The target is the hemin receptor: MNVQFGKLGPHEECELELLLSGEKPIALFYDLLPTEFLEHLEQGTLSMLSKDIETSLPLPFSIMLIYKDAPLANLNELVLCIEKSLKETQLEDRLELDRRIGQLLGYSTQDIEFYIQHVSNFYARSRT

The starting antibody Fv has a heavy chain (HC) and a light chain (LC), each numbered sequentially: VH: QVQLVQSGAEVKKPGASVKVSCKASGYTFTKFPIEWVRQAPGQGLEWMGYINPDSGDASYHQNFKDRVTMTRDTSISTAYMELSRLRSDDTAVYYCARLSFTQKNVEDKSIWGQGTTVTVSS VL: DIVMSQSPSSLSASVGDRVTITCKSSQSLLLVYKDINFVAWYQQKPGKSPKLLIYWASRRESGVPDRFSGSGSGTDFTLTISSLQPEDFATYYCQQYLSMLTFGQGTKLEIK

Co-folded model of the target and the binder:
């Protein structure tokens, strides 16, 4: 029996529609915000939280969270999970943080598990 | 207008130390880390470490941690890299860089110094 | 350290050719759920400092010609030059910036 498989980037190019419909609670962007969001931010239909992420990176790393009605607690949890995931050295602990990130960003279980398996396969192959 | 200008070429004997300077201009010096990268003749780029100019904290690659010291003087917007107990295989061009991967504005683009040639020979 | 394994080490090509250079990392450079990766590409000419071409695996730095493109995800990354120009003969480096910085060993692109 074939089950439906997830994919990488399943919300790419449709995140605005998913946010407006309420299917996606929070969208995550780095550096560049698609221009289609600008009108909605000006009108107040969508909101943005911009954060500088402390990491072991030698460079500044900033994220933008775009949301309609997401609770502050969920926004804060998402930021903490991202910060911890980038620093985490134990694969299984990192993968659990990444699952939670996917849940907070509104990805389906199928897409979350596809991503988790994809990342796990990289680490298995890279150790050879 | 943004630039990193490094000190001039050095010739050293094995066992000596070298201190390379990197003067920043045209931007807020404490806003970005300064990276140090070297390149031996005919070889690739090798990252040595970075310094956070605001705090003065530095992080070094394992291959250099026992011999390298990175410092800065914020009053003259200058970063320094000192490599001690020089060996002949430390002969290289040493670069400083302010790396930034962003499209936010022109001031935040990545900039490299011109390089400083250090020759270690007996 | 995250190792960046770059290939080929050298490449001969003619003006107008399409060339590809690949880089493989020892661990995933993918940012969670986004198709964005901690990879940069540099061009370096003899006696000159490196010049940033591509960052986040696929985003061109300002002023970089459209013939340069980056692609890939996770561990496998490619720099493509769609139609070589005389000024493109140089050495190219990939770089990861997820954890510290690590450069590939370089690819010398030479005129045939």
């Amino acid at each position: 029996m074939n089950v439906q498989f997830g994919k990488l980037g399943p919300h790419e190019e449709c995140e605005l529609e998913l946010l407006l419909s309420g299917e996606k609670p929070i969208a995550l962007f780095y550096d560049l915000l698609p221009t289609e969001f600008l009108e909605h931010l000006e009108q107040g239909t969508l909101s943005m939280l911009s954060k500088d992420i402390e990491t072991s990176l030698p460079l500044p790393f900033s994220i933008m969270l775009i949301y309609k009605d997401a609770p502050l607690a969920n926004l804060n949890e998402l930021v903490l999970c991202i910060e911890k995931s980038l620093k985490e050295t134990q694969l299984e602990d990192r993968l659990e943080l990444d699952r939670r990130i996917g849940q907070l960003l509104g990805y389906s279980t199928q897409d979350i598990e596809f991503y988790i398996q994809h990342v796990s396969n990289f680490y298995a192959r890279s150790r050879t | 207008q943004v630039q990193l200008v490094q000190s001039g070429a050095e010739v050293k004997k094995p066992g000596a130390s070298v201190k390379v300077s990197c003067k920043a201009s045209g931007y807020t010096f404490t806003k970005f880390p300064i990276e140090w990268v070297r390149q031996a003749p005919g070889q690739g780029l090798e990252w040595m470490g970075y310094i956070n100019p605001d705090s003065g904290d530095a992080s070094y690659h394992q291959n250099f941690k026992d011999r390298v010291t990175m410092t800065r003087d914020t009053s003259i917007s200058t970063a320094y890299m000192e490599l001690s107990r020089l060996r002949s295989d430390d002969t290289a061009v040493y670069y400083c860089a302010r790396l930034s991967f962003t499209q936010k504005n022109v001031e935040d683009k990545s900039i490299w110094g011109q390089g400083t040639t250090v020759t270690v020979s007996s | 350290d995250i190792v960046m394994s770059q290939s080929p080490s050298s490449l001969s090509a003619s003006v107008g050719d399409r060339v590809t250079i690949t880089c493989k990392s020892s661990q995933s450079l993918l940012l969670v759920y986004k198709d964005i990766n901690f990879v940069a590409w540099y061009q370096q000419k003899p006696g000159k400092s490196p010049k940033l071409l591509i960052y986040w695996a696929s985003r061109r730095e300002s002023g970089v010609p459209d013939r340069f493109s980056g692609s890939g995800s996770g561990t496998d990354f490619t720099l493509t030059i769609s139609s070589l120009q005389p000024e493109d003969f140089a050495t190219y480096y990939c770089q990861q910036y997820l954890s510290m910085l690590t450069f590939g060993q370089g690819t010398k692109l030479e005129i045939k």

All structures and changes in binding described here are computed predictions, and none has been checked by measurement.

The first candidate carries LC V32L, in CDR-L1. Against the starting design, it wins on predicted affinity. LC Val32 rests against target Asp98, Ile101 and Tyr115, whereas leucine reaches target Leu28 and Ile82 and makes a backbone hydrogen bond to Tyr115. Nearby, LC Ser28 gains a hydrogen bond to target His118, and LC Asp35 meets target Glu12. The longer side chain probably fits this hydrophobic patch better. This candidate becomes the working design.

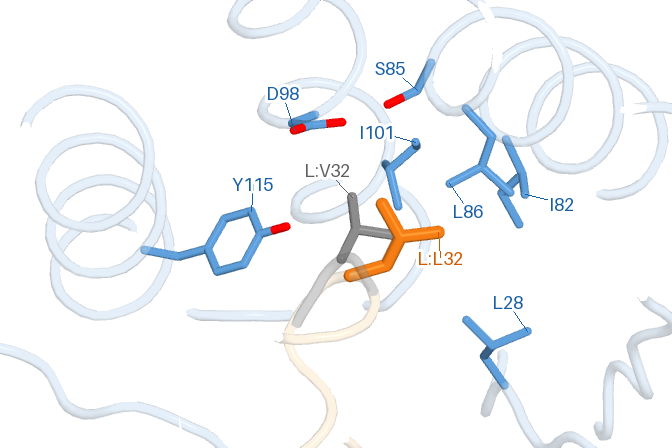
LC V32L, with the old side chain in gray, the new one in orange, and target residues including Leu28, Ile82 and Tyr115 in blue. These views use one predicted model apiece and draw its polar contacts as dashes; the description keeps to bonds found in a majority of the models.

Next is LC Y33R, which our model estimates diminishes binding greatly. LC Tyr33 lies among target Asp98, Ile101, Gly102, Tyr107, Ile112 and Tyr115, and hydrogen-bonds to the Asp98 backbone. The arginine variant cannot be placed reliably, so its contacts are unknown. A flexible, charged side chain is plausibly a poor substitute for a ring in this largely nonpolar pocket. Tyrosine stays.

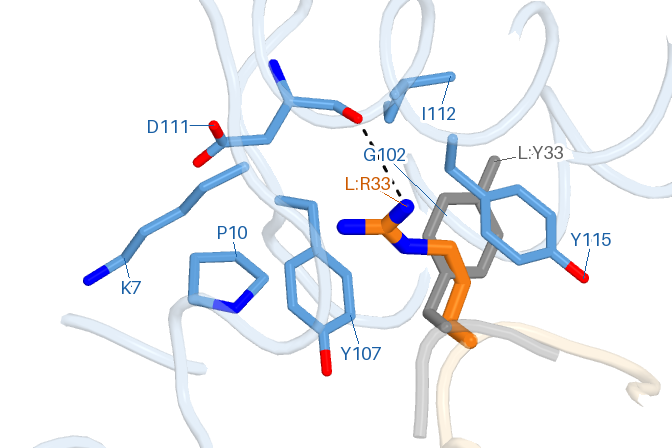
LC Y33R, shown with target residues including Gly102, Tyr107, Ile112 and Tyr115.

The thing to know about LC Y33W is that it is predicted to weaken the interaction. Again the model gives no trustworthy pose, so any explanation is tentative. Tryptophan is still aromatic, but it is bulkier and lacks the hydroxyl with which tyrosine can bond to the backbone of target Asp98. The working design is unchanged.

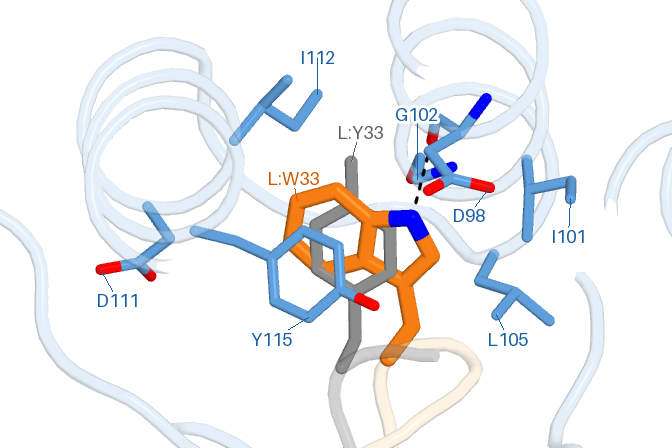
LC Y33W, shown with target residues including Asp98, Ile101, Ile112 and Tyr115.

The model suggests that LC L32T leaves affinity lower than before. Threonine gives up leucine's contacts with target Leu28 and Ile82 and sits against Asp98, Ile101 and Tyr115, as valine did. The links from LC Ser28 to target His118 and from LC Asp35 to target Glu12 also disappear. Threonine and valine are both short and beta-branched, which points to reach as leucine's advantage. Leucine is kept.

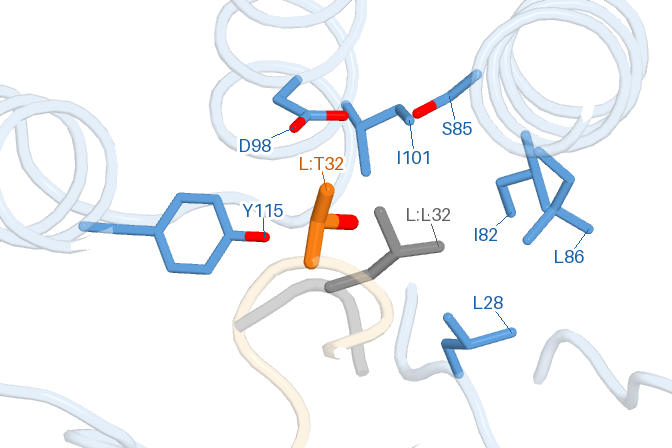
LC L32T, with target Leu28, Ile82, Asp98, Ile101 and Tyr115 among the residues drawn.

Now consider HC F101L + K109R, both in CDR-H3: predicted binding improves greatly. HC Leu101 lies against target Leu59, as the phenylalanine did, and neither lysine nor arginine at HC 109 keeps a steady hold on the target. The gains are next door, where HC Thr102 meets target Leu59 and hydrogen-bonds to the Pro60 backbone, while HC Gln103 settles against that proline. LC Leu31, meanwhile, loses touch with target Tyr30 and Phe61. CDR-H3 may be seating itself better, but neither edit can be credited alone. Both enter the working design.

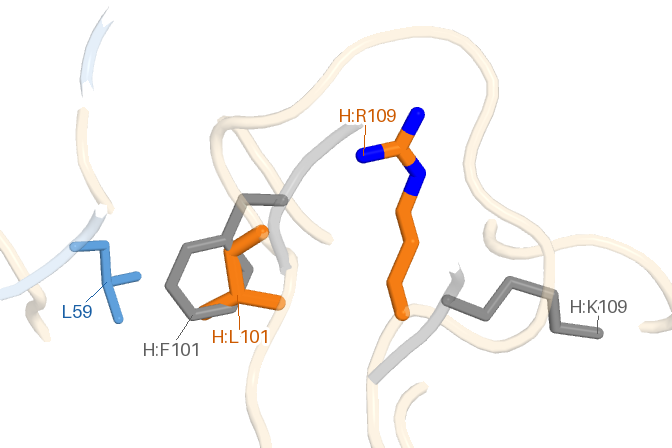
HC F101L + K109R, shown with target Leu59.

When LC K34R is modeled, the complex is stabilized. The lysine in CDR-L1 already forms salt bridges with target Glu12 and Glu15 and a hydrogen bond to the Leu28 backbone. Arginine keeps these, and its packing shifts from target Leu28 and Tyr30 to Glu12, Phe29 and Tyr30. Elsewhere, HC Lys104 gains hydrogen bonds to target Ser62 and the Tyr30 backbone. The broad, flat guanidinium group seems suited to a site that is both acidic and aromatic. The edit is carried forward.

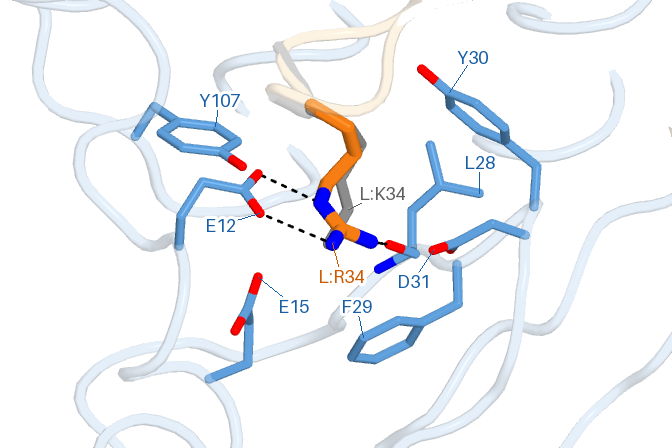
LC K34R, shown with target residues including Glu12, Glu15, Leu28, Phe29 and Tyr30.

Against the working design, the LC L31W + I36Y candidate loses heavily on predicted affinity. LC Trp31 touches target Tyr30, Phe61 and Leu86, just as leucine did, while LC Tyr36 keeps isoleucine's contact with target Tyr30 but loses Asp31. Both positions lose their backbone hydrogen bonds to target Tyr30, and HC Lys104 loses its bonds to target Tyr30 and Ser62. The larger rings may push the loop backbone out of place, though their effects cannot be separated. Neither is kept.

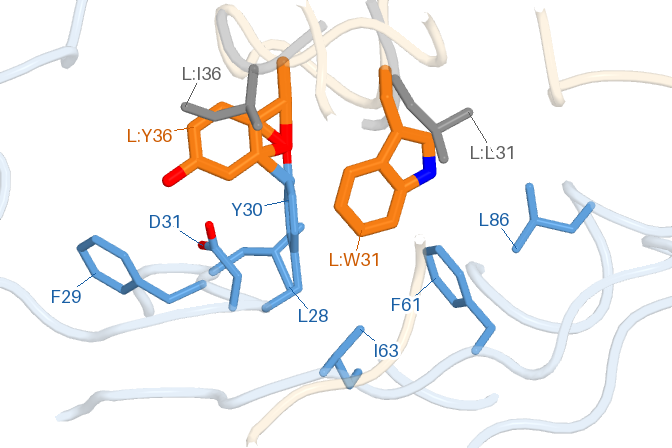
LC L31W + I36Y, with target Tyr30, Asp31, Phe61 and Leu86 among the residues drawn.

For LC L31K + Y33R, our model estimates a steep fall in binding. LC Lys31 retains target Leu86 but loses Tyr30 and Phe61, and its positive charge sits near target Arg94. LC Arg33 leaves the tyrosine's pocket for target Leu28, and the binder shifts. Charge repulsion and an emptied pocket are both plausible causes. Since Y33R alone was already very costly in an earlier design, the lysine's share is uncertain. Both edits are dropped.

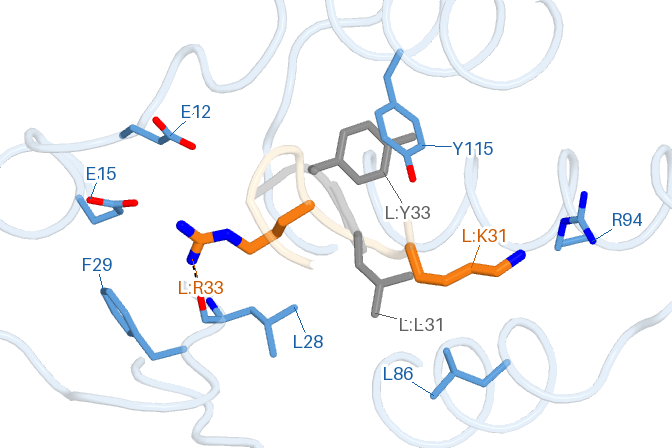
LC L31K + Y33R, shown with target residues including Leu28, Leu86, Arg94 and Tyr115.

The point about LC Y33E is that it greatly weakens the modeled interaction. Glutamate finds a salt bridge with target Lys24 and contacts Leu28, Leu105 and Tyr107, but it also approaches the like charge of target Glu15. Most of the tyrosine's contacts vanish, the pose moves, and HC Leu101 and Thr102 come away from target Leu59. A new salt bridge apparently cannot repay the loss of a well-filled pocket, so tyrosine remains.

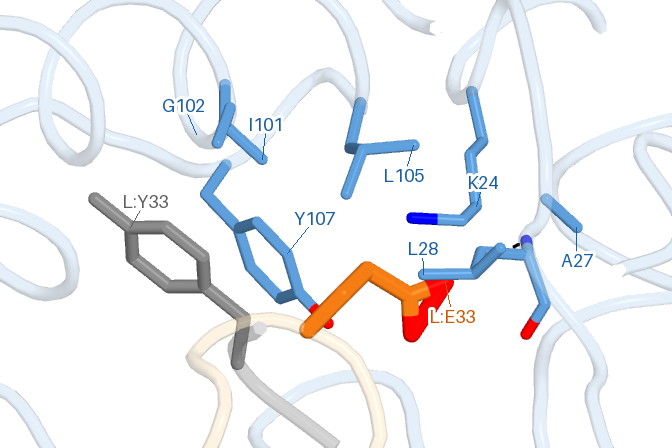
LC Y33E, shown with target residues including Lys24, Leu28, Leu105 and Tyr107.

The model suggests that LC L98D, in CDR-L3, leaves affinity far lower than before. Leucine only grazes target Leu57 and Pro58, and aspartate still brushes Leu57, so the direct contacts do not explain a loss this large. Farther away, HC Thr102 loses target Leu59, and HC Lys104 loses its bonds to target Tyr30 and Ser62. A charge beside this nonpolar target loop may unsettle the surrounding interface. The edit is set aside.

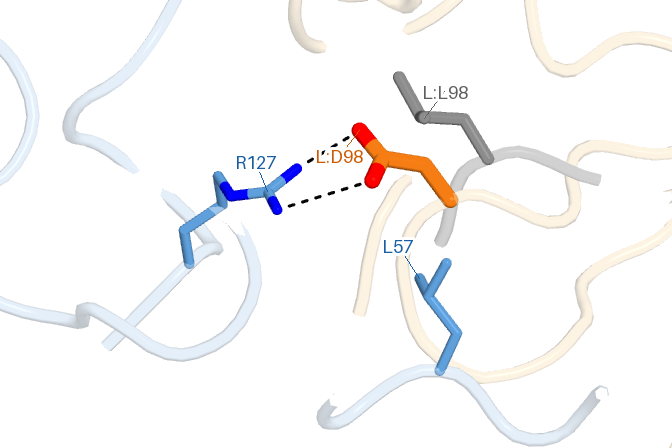
LC L98D, shown with target Leu57 and Arg127.

Turn to HC L101V: predicted binding worsens sharply. Leucine sits against target Leu59, which the shorter valine scarcely reaches. HC Lys104 again loses its bonds to target Tyr30 and Ser62, and LC Leu32 parts from target Phe61. This position seems to need enough length to meet target Leu59, and beta-branching may also alter the shape of CDR-H3. The working design keeps leucine.

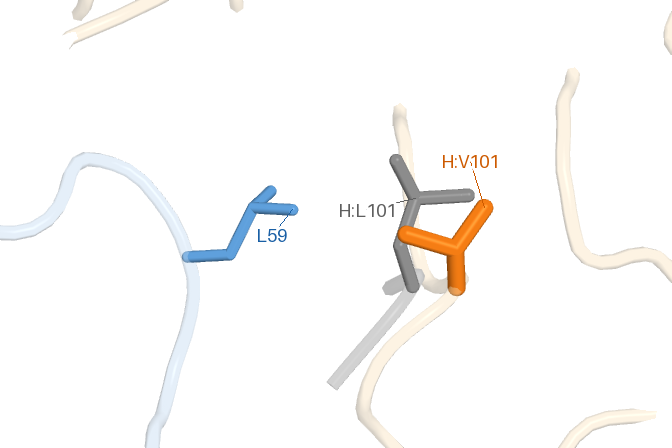
HC L101V, shown with target Leu59.

When LC F38V is modeled, the complex is strongly destabilized. LC Phe38, in CDR-L1, lies against the rings of target Tyr30 and Phe61, whereas valine makes no lasting contact. The binder shifts, and HC Leu101 and Thr102 lose target Leu59, although new contacts form with target Pro58 and Tyr123. The aromatic cluster probably helps to fix the binder's orientation. Phenylalanine is retained.

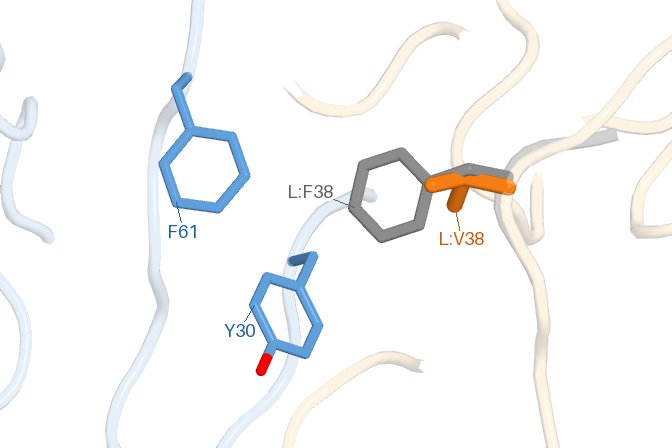
LC F38V, shown with target Tyr30 and Phe61.

Against the working design, HC L101F + LC Y33M loses on predicted affinity. HC Phe101 still meets target Leu59. LC Met33 keeps target Tyr107, Ile112 and Tyr115, but gives up Asp98, Ile101 and Gly102, along with the hydrogen bond to the Asp98 backbone. Methionine appears to fill only part of the pocket, yet the return to phenylalanine could also contribute. Neither edit is adopted.

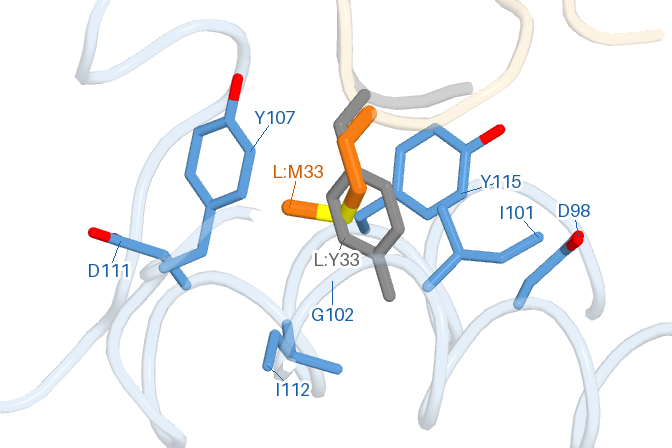
LC Y33M, with target Asp98, Ile101, Tyr107, Ile112 and Tyr115 among the residues drawn.

Our model estimates that LC Y55V, a framework edit, leaves binding about the same. Neither side chain is in steady contact with the target, which probably explains the tolerance. A contact between LC Leu101 and target Pro58 lapses at no evident cost. The working design stays as it is.

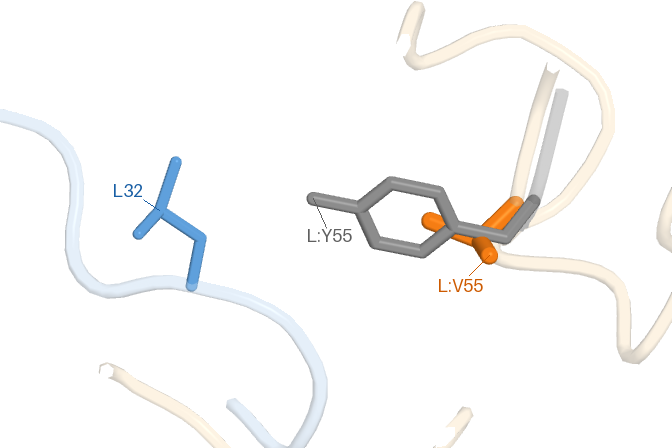
LC Y55V, shown with target Leu32.

The best design of the series combines LC V32L + K34R with HC F101L + K109R. It is predicted to bind far better than the start, and its interface is modeled with confidence.

Its sequence is: VH: QVQLVQSGAEVKKPGASVKVSCKASGYTFTKFPIEWVRQAPGQGLEWMGYINPDSGDASYHQNFKDRVTMTRDTSISTAYMELSRLRSDDTAVYYCARLSLTQKNVEDRSIWGQGTTVTVSS VL: DIVMSQSPSSLSASVGDRVTITCKSSQSLLLLYRDINFVAWYQQKPGKSPKLLIYWASRRESGVPDRFSGSGSGTDFTLTISSLQPEDFATYYCQQYLSMLTFGQGTKLEIK

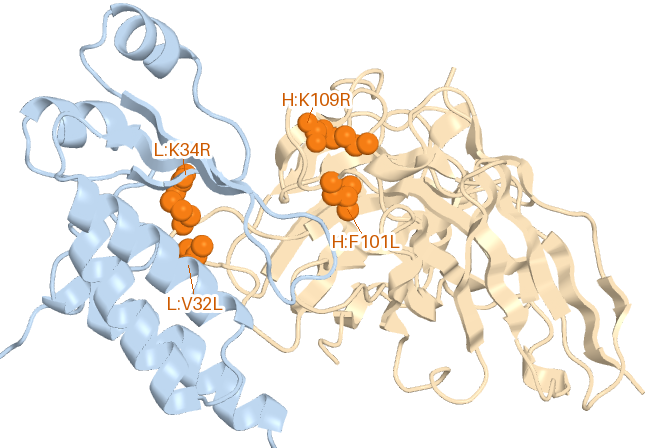
The whole final complex, with the target in pale blue, the binder in pale orange, and the side chains that differ from the start as orange spheres.

For this target, the predictions favor an interface carried mainly by CDR-L1. Tyrosine is preferred at LC 33, where it fills the pocket around target Ile101, Tyr107, Ile112 and Tyr115 and bonds to the Asp98 backbone. LC 32 does best with leucine, a hydrophobic side chain long enough to reach target Leu28 and Ile82, and LC 34 with arginine, facing target Glu12 and Glu15. Around target Tyr30 and Phe61, the favored arrangement is an aromatic ring at LC 38 with medium-sized aliphatic side chains at LC 31 and 36. Along the target loop from Leu57 to Ser62, the predictions favor leucine at HC 101 (modeled together with HC Arg109) and at LC 98, with hydrogen bonds from HC Thr102 and Lys104.

The same predictions argue against either charge or a larger ring at LC 33, aspartate at LC 98, and short, beta-branched side chains at LC 32, LC 38 or HC 101. They also disfavor bulky aromatics at LC 31 and 36 together and, less certainly, a positive charge at LC 31 beside target Arg94.